The target is the mycothiol-dependent maleylpyruvate isomerase metal-binding domain-containing protein from Streptomyces.

Target sequence: MDNRHALRVVNAQFAEILSKAKEEDWELPTPCTEWSIRDLVGHVIGGHVMATSLLTGEERVAASGDTVEMWAARVERAAEGEGVLGRVVRHPVFGELSGDAAVMIRWGDVCVHTWDLAQALGVDFVPEPGLAEAALEWLVPLGSALGASGRFGEGADPGPGADAFARVLAITGRGGWAAGK

Starting minibinder, 72 residues: DIDFESPEDQKLLNTLLFLFFLQYPDGYDNIDSDETLSRFYRNVKRFIPDLDRIYSEDEFKRIVRRKLEANR

Folding the sequences together gives this model.
Amino acid sequence: MDNRHALRVVNAQFAEILSKAKEEDWELPTPCTEWSIRDLVGHVIGGHVMATSLLTGEERVAASGDTVEMWAARVERAAEGEGVLGRVVRHPVFGELSGDAAVMIRWGDVCVHTWDLAQALGVDFVPEPGLAEAALEWLVPLGSALGASGRFGEGADPGPGADAFARVLAITGRGGWAAGK
Amino acid sequence: DIDFESPEDQKLLNTLLFLFFLQYPDGYDNIDSDETLSRFYRNVKRFIPDLDRIYSEDEFKRIVRRKLEANR
């Protein structure tokens, strides 16, 4: 999987769906139960700011007043830096990662939040083929631990016929079960 | 048994942290506060209901703080 390509694709899909929002829609609730669309966009911007800092080695800067598209472009540019994907970066939560893993985590977050945004606006979203499978592979340690324990909560198991994205949504607490109630 | 200090279960802990921060409004800014770690403990118990048989809340929070300090 080319994680730089995945990042560009999910960022473009997020921006496209966001462009359908009218001014009044920014206060709509999302599947993240405490978040409006405005809060969701702020969270996505904050993630882009963090990833840009990790990939460039520069201090995080305040993002006040910047659009999500501006920071999407900045993190995409940072990911294209020479040798950056092979460099070790230190994530404050996850510890030492390759730059490639940091880019993967970034697009994984944006992919799930693009679904949140689409649900809030009542539009369809389907991730590019292969992205859901790649994200699911990263979540496998949790799936194995939960399967072995036999203690999945209702809504964490989307059923035997579910595709990869439905499984990603279920593991992240979004499998349509909570939102569809 | 789960041992979050083992290399294998550090990967599980990272996945649990990702899931927690995917919905956490403060981002990464207050990650080691007592309130945030208590929220994280309760979130992990949703996935591992018998967590308190393995770690008390205080033991769990100390392990996570140690991890976060090591990342500085």

All structures and binding effects described here are computed predictions, and none has been measured.

The first mutant combines T15->V, T36->V and R62->A, and is a predicted improvement on the starting design. In the binder's first helix, T15 lies against target L139 and L142, while V15 lies against W138 and L142. Valine has a methyl in place of threonine's hydroxyl, which plausibly suits this nonpolar patch. Binder positions 36 and 62, in the third and fourth helices, make no lasting target contact before or after, but no swap is tested alone, so the credit stays with the set. All three are kept, and this mutant becomes the parent sequence on which further swaps are made.

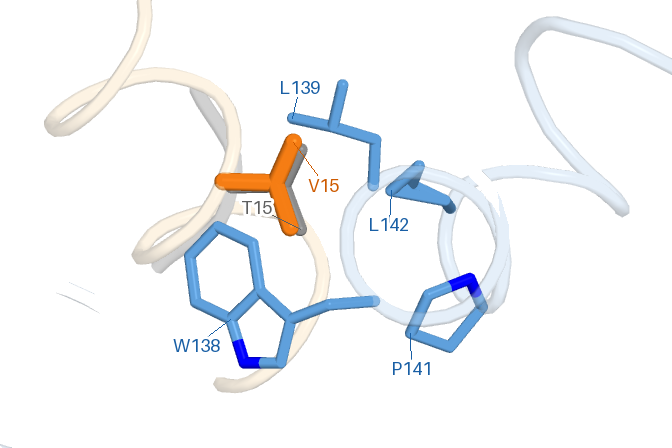
T15->V beside target W138, L139, P141 and L142, with the old side chain gray, the new one orange and target residues blue. These views use one predicted model apiece and draw its polar contacts as dashes; a bond that most other predictions lack is treated as absent in the text.

Per the modelling, V15->L appears to compromise binding. Leucine still meets target W138 and L142 and also reaches P141, so touching more of the target does not help here. The site may prefer a compact, beta-branched hydrophobe to a longer one. V15 stays.

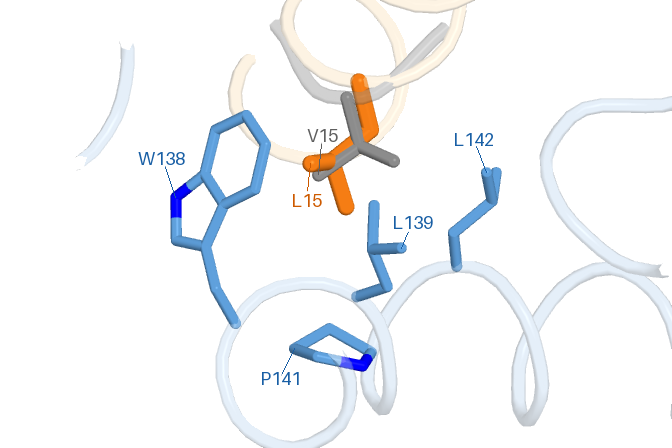
V15->L with target W138, L139, P141 and L142.

The mutant carrying D29->E matches the parent sequence in predicted binding. D29, in the binder's second helix, forms a salt bridge with target R60, which the longer glutamate only grazes. Binder N71 also loses its hydrogen bond to the backbone of target P92. Neither interaction seems essential, and the swap is not kept.

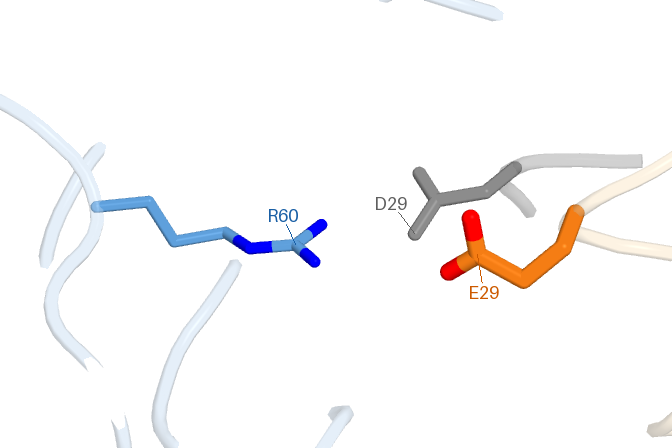
D29->E with target R60.

Together, R39->H, F47->W and L68->I are predicted to preserve the affinity of the parent sequence. In the binder's third helix, H39 gives up arginine's salt bridge to target E34, while W47 settles against target L142 and I171, where phenylalanine only brushes L146, G153 and I171. In the fourth helix, I68 rests on target V93 just as leucine does. The effects may be small or may cancel, and none of the swaps goes forward.

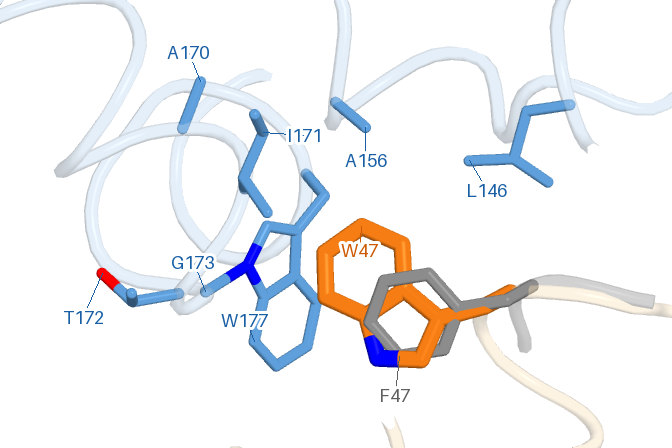
F47->W with target residues including L146, A156, I171 and W177.

For F18->R, F21->V and F47->V together, the prediction is a large setback. F18, in the binder's first helix, sits among target F94, I105, D109 and W138, and arginine retains only F94. Binder V21 keeps the contact with target V93, and binder V47 now meets target F152 and W177. The binder shifts on the target, and its N14 loses both its packing and its hydrogen bond with target F94. A charge in a largely nonpolar pocket and the removal of three aromatic rings could each contribute, but they cannot be separated here. The parent sequence stands.

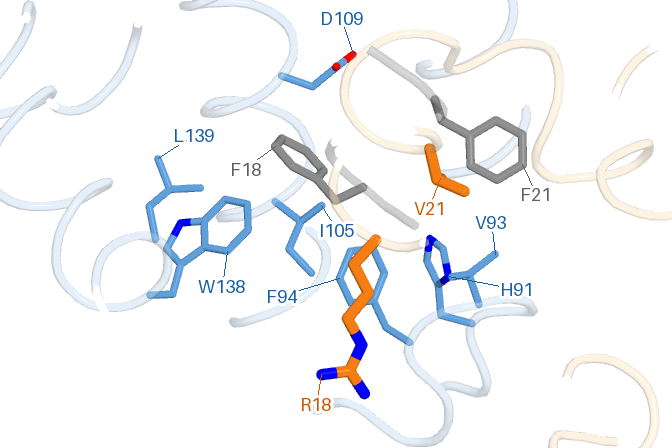
F18->R and F21->V with target residues including V93, F94, I105, D109 and W138.

In the calculations, L17->I appears to weaken binding. Both side chains at this first-helix position touch target V93 and F94, but binder F21, one turn along, loses its contact with V93. Isoleucine branches closer to the backbone and may disturb how the two binder residues fit around this target loop. L17 is retained.

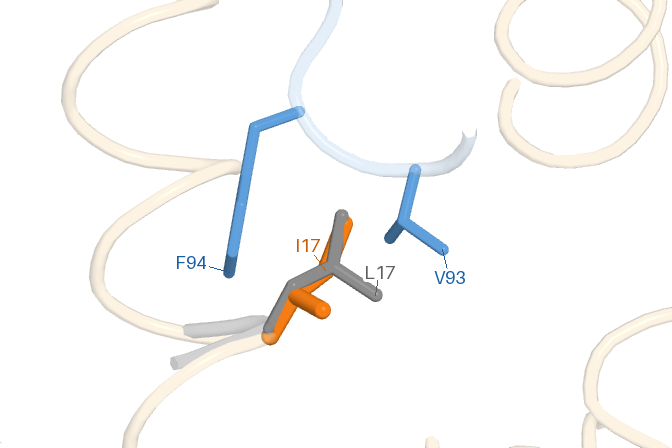
L17->I with target V93 and F94.

With R39->Y, computed binding is level with the parent sequence. The salt bridge to target E34 disappears, and tyrosine finds no stable partner. The backbone hydrogen bond of binder L22 switches from target R174 to H113. The bridge seems to add little, and the swap is set aside.

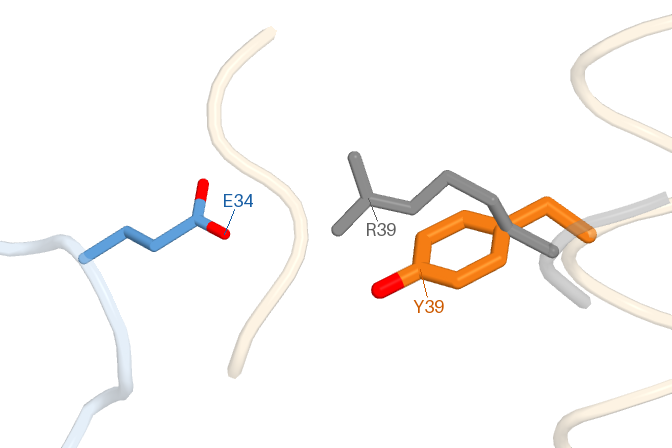
R39->Y with target E34.

R46->S, compared with the parent sequence, is expected to leave affinity about the same. R46, in the binder's third helix, pairs with target E154, while the short serine makes no persistent contact. Water competes well for charged groups, which may explain why this pair is worth so little. R46 stays.

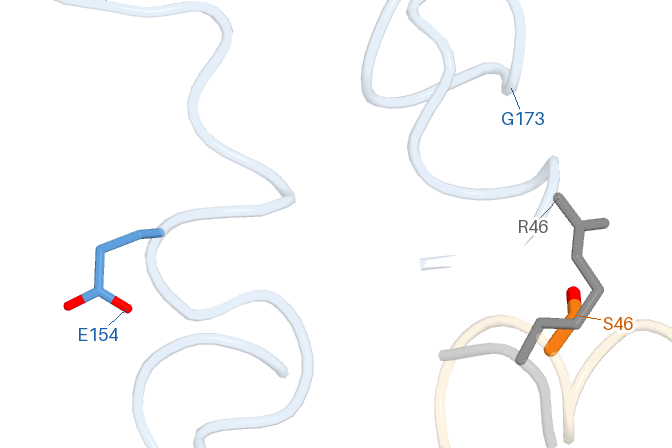
R46->S with target E154 and G173.

F18->M comes out as a neutral change in the prediction. Methionine keeps phenylalanine's contacts with target F94, I105 and W138, dropping D109. Elsewhere, binder F21 and F47 pick up target F94 and F152 respectively, while binder V15 loses target W138 and binder N71 loses its bond to target P92. A flexible nonpolar chain can apparently stand in for the ring, but the parent sequence keeps F18.

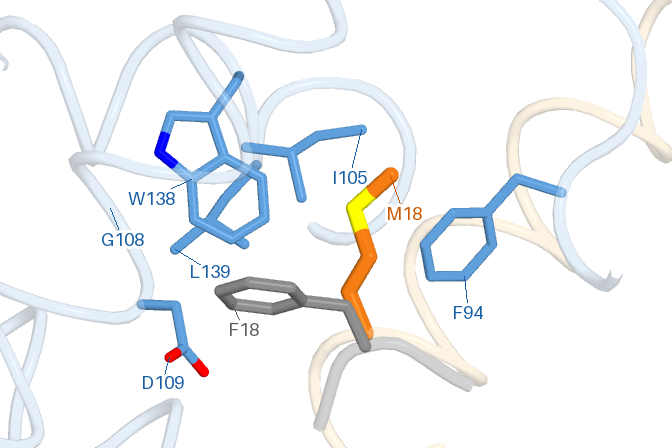
F18->M with target F94, I105, G108, D109, W138 and L139.

Per the modelling, R39->K appears to be neutral. Lysine keeps the positive charge but does not hold the salt bridge to target E34. As with histidine and tyrosine, losing that bridge has no evident cost. The swap is not adopted.

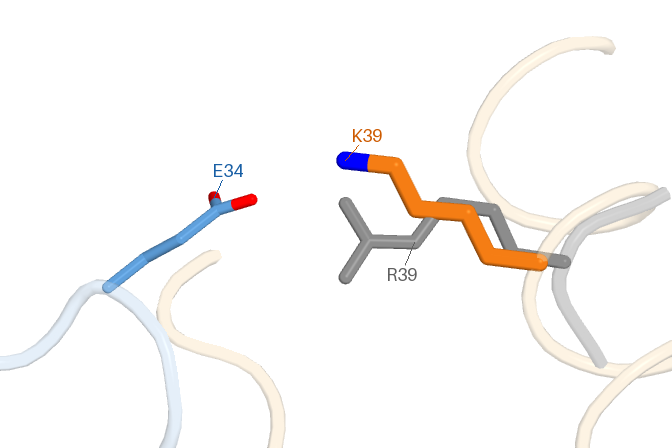
R39->K with target E34.

The F18->N mutant is on a par with the parent sequence in predicted binding. Of phenylalanine's packing partners, asparagine keeps only target F94, but it forms hydrogen bonds to target D109 and W138. These may make up for the lost nonpolar surface, suggesting that the pocket accepts a polar residue able to pair with its own polar groups. F18 remains.

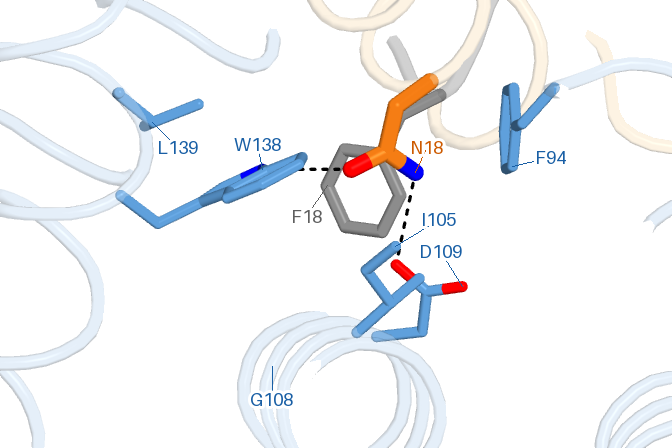
F18->N with target F94, I105, G108, D109, W138 and L139.

N71->L is predicted to reduce affinity relative to the parent sequence. N71, in the binder's fourth helix, hydrogen-bonds to the backbone of target P92 and V93 and lies against P92 and G95. Leucine touches V93 and G95, but its side chain cannot form hydrogen bonds. That loss is a likely cause, and a new bond from binder K67 to the target V93 backbone does not appear to repay it. N71 stays.

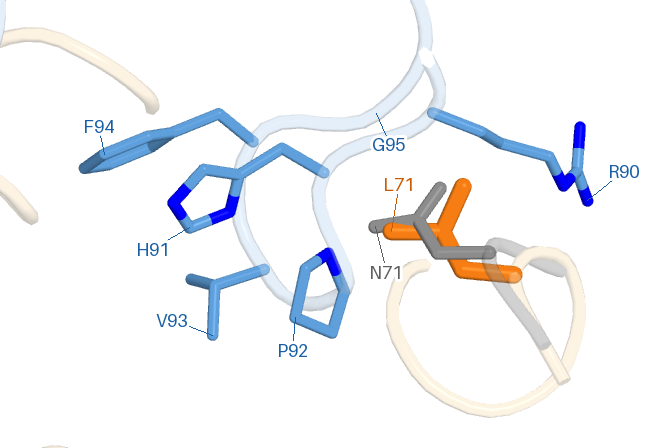
N71->L with target residues R90 through G95.

The set N14->F, F18->Y and I31->V is a predicted setback. In the binder's first helix, F14 keeps contact with target F94 and adds W138, but forfeits asparagine's hydrogen bond to the F94 backbone. Binder Y18 holds target F94 and W138 while trading I105 and D109 for L139. V31, in a binder loop, rests on target V93, which isoleucine only skims. Neighbouring contacts rearrange too, with binder V15 leaving target W138 and binder L19 leaving target I171. The missing hydrogen bond or crowding by the larger side chains could be responsible, though no one swap can be blamed. All three are dropped.

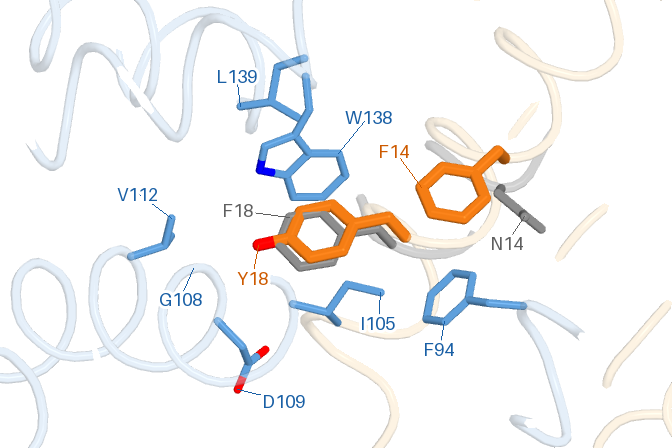
F18->Y and N14->F with target residues including F94, I105, D109, W138 and L139.

In the calculations, the combination F18->M, R39->K and N71->E appears to compromise binding. Binder M18 touches only target I105 and W138, and binder K39 again lacks the bridge to target E34. Binder E71 gains a salt bridge and a backbone hydrogen bond with target R90, but gives up asparagine's bonds to target P92 and V93. The first two swaps are each neutral alone, which points to N71->E, although a combined effect is possible. The parent sequence is unchanged.

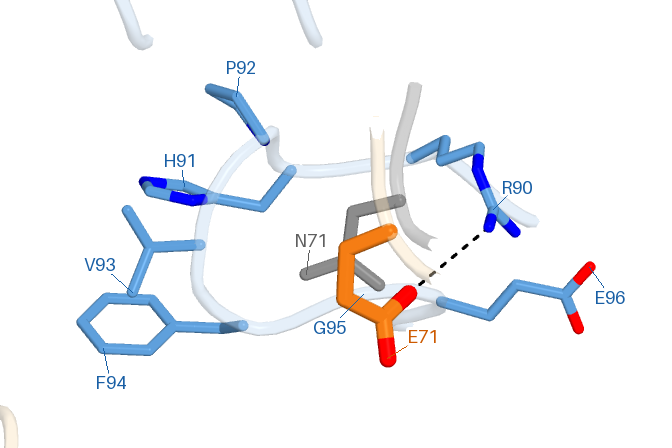
N71->E with target residues R90 through E96.

The Y28->E mutant outperforms the parent sequence in computed binding. Y28, in the binder's second helix, lies against target M50, H91 and V93, whereas glutamate makes only glancing contact with target H43 and H91. The local contacts do not explain the gain. Removing the ring may let the binder seat differently, since its L16, F21 and F47 gain contacts with target L142, F94 and F152 respectively. Meanwhile binder F18 loses target F94, and binder N71 loses its bond to target P92. E28 is carried forward in the new parent sequence.

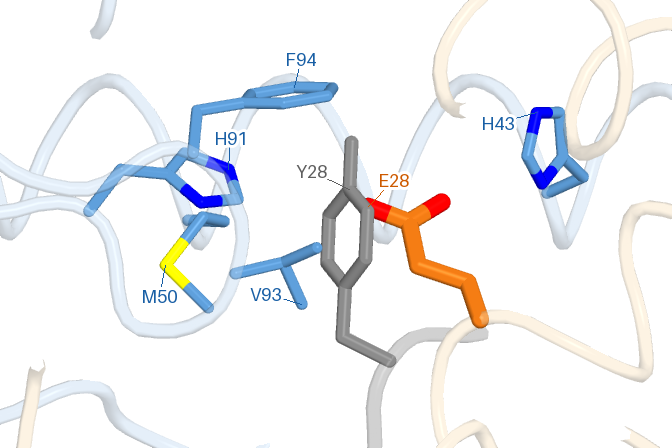
Y28->E with target H43, M50, H91, V93 and F94.

F60->L, compared with this parent sequence, is predicted to preserve affinity. Neither residue at this fourth-helix position has a lasting target contact, and the loss of contact between binder L16 and target L142 has no apparent cost. F60 stays.

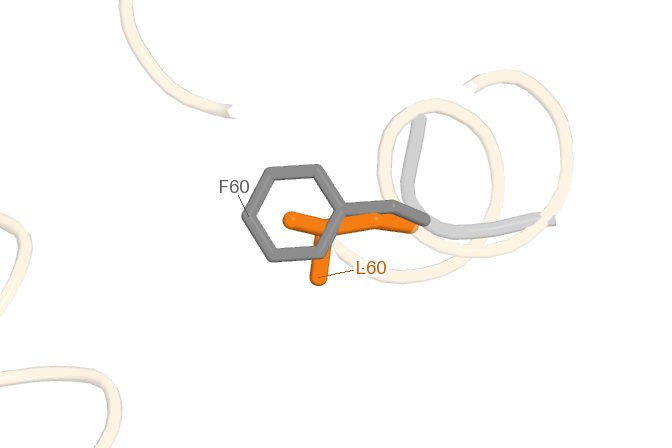
F60->L, with no target residue near enough to be drawn.

For L68->E, the prediction is a setback. Leucine covers target V93, while glutamate leaves it and scarcely reaches P92. Farther away, binder D50 gains a salt bridge with target R151, binder F47 moves from target F152 to A156, and binder L16 loses target L142. Given that isoleucine is tolerated in an earlier combination, position 68 probably needs a nonpolar side chain facing V93. L68 is retained.

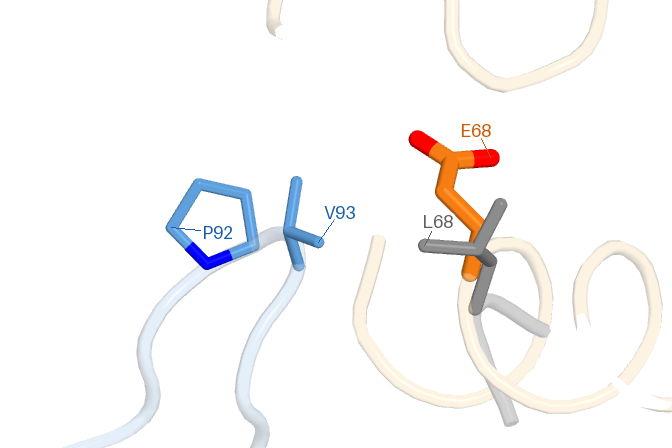
L68->E with target P92 and V93.

Per the modelling, R46->S appears neutral in the parent sequence that carries E28. Here arginine only grazes target G153 and E154, and serine has no regular contact, so there seems little to lose. The swap is not kept.

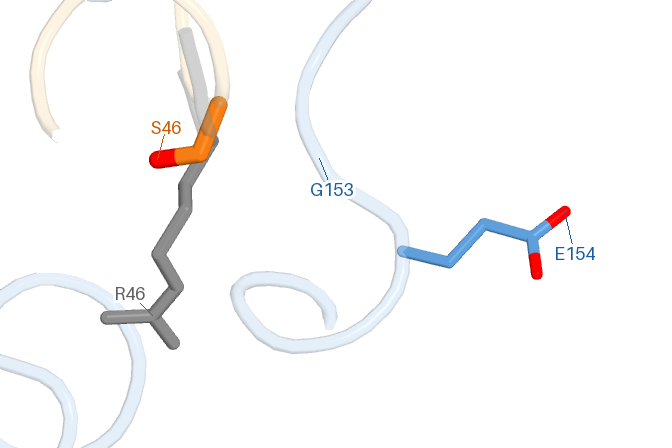
R46->S with target G153 and E154.

The best design overall carries T15->V, Y28->E, T36->V and R62->A. Its predicted binding is far better than that of the starting design, and its interface is modelled with confidence.

Final sequence: DIDFESPEDQKLLNVLLFLFFLQYPDGEDNIDSDEVLSRFYRNVKRFIPDLDRIYSEDEFKAIVRRKLEANR

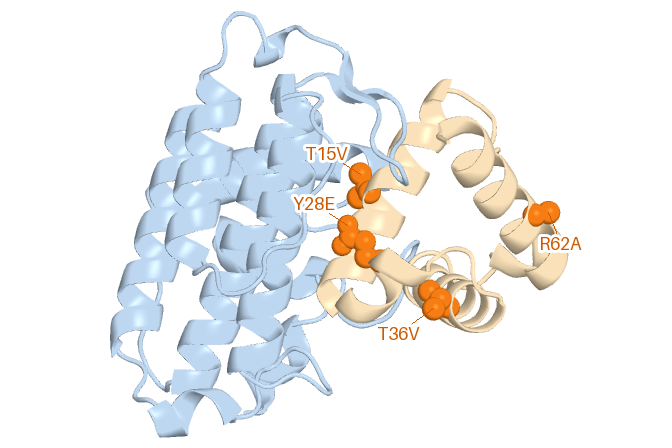
The whole final complex, with the target pale blue, the binder pale orange and side chains that differ from the start as orange spheres.

The predictions favor a binder whose first helix presents a mostly nonpolar face. Binder L12, V15 and L16 gather at target L142, with compact valine preferred to leucine at 15. Binder L17 and F21 cover target V93 and F94, with leucine preferred to isoleucine at 17, and binder N14 bonds to the F94 backbone. Binder L19 meets target I171 and T172, and binder L22 sits among target D109, V112, H113 and T172. Binder F18 fills the pocket of target I105, G108, D109 and W138, where methionine or a hydrogen-bonding asparagine does about as well in the earlier parent sequence.

From the second helix, binder P25 and D26 meet target W35, and glutamate is favored over tyrosine at binder position 28. The fourth helix holds the target loop from R90 to G95, ideally with a hydrophobe at 68 and an asparagine at 71 that bonds to the loop's backbone. Salt bridges from binder positions 29, 39 and 46 appear dispensable. The predictions argue against glutamate at 68, leucine or probably glutamate at 71, and the set that puts larger aromatics at 14 and 18 with valine at 31. They argue most strongly against arginine at 18 combined with valines at 21 and 47.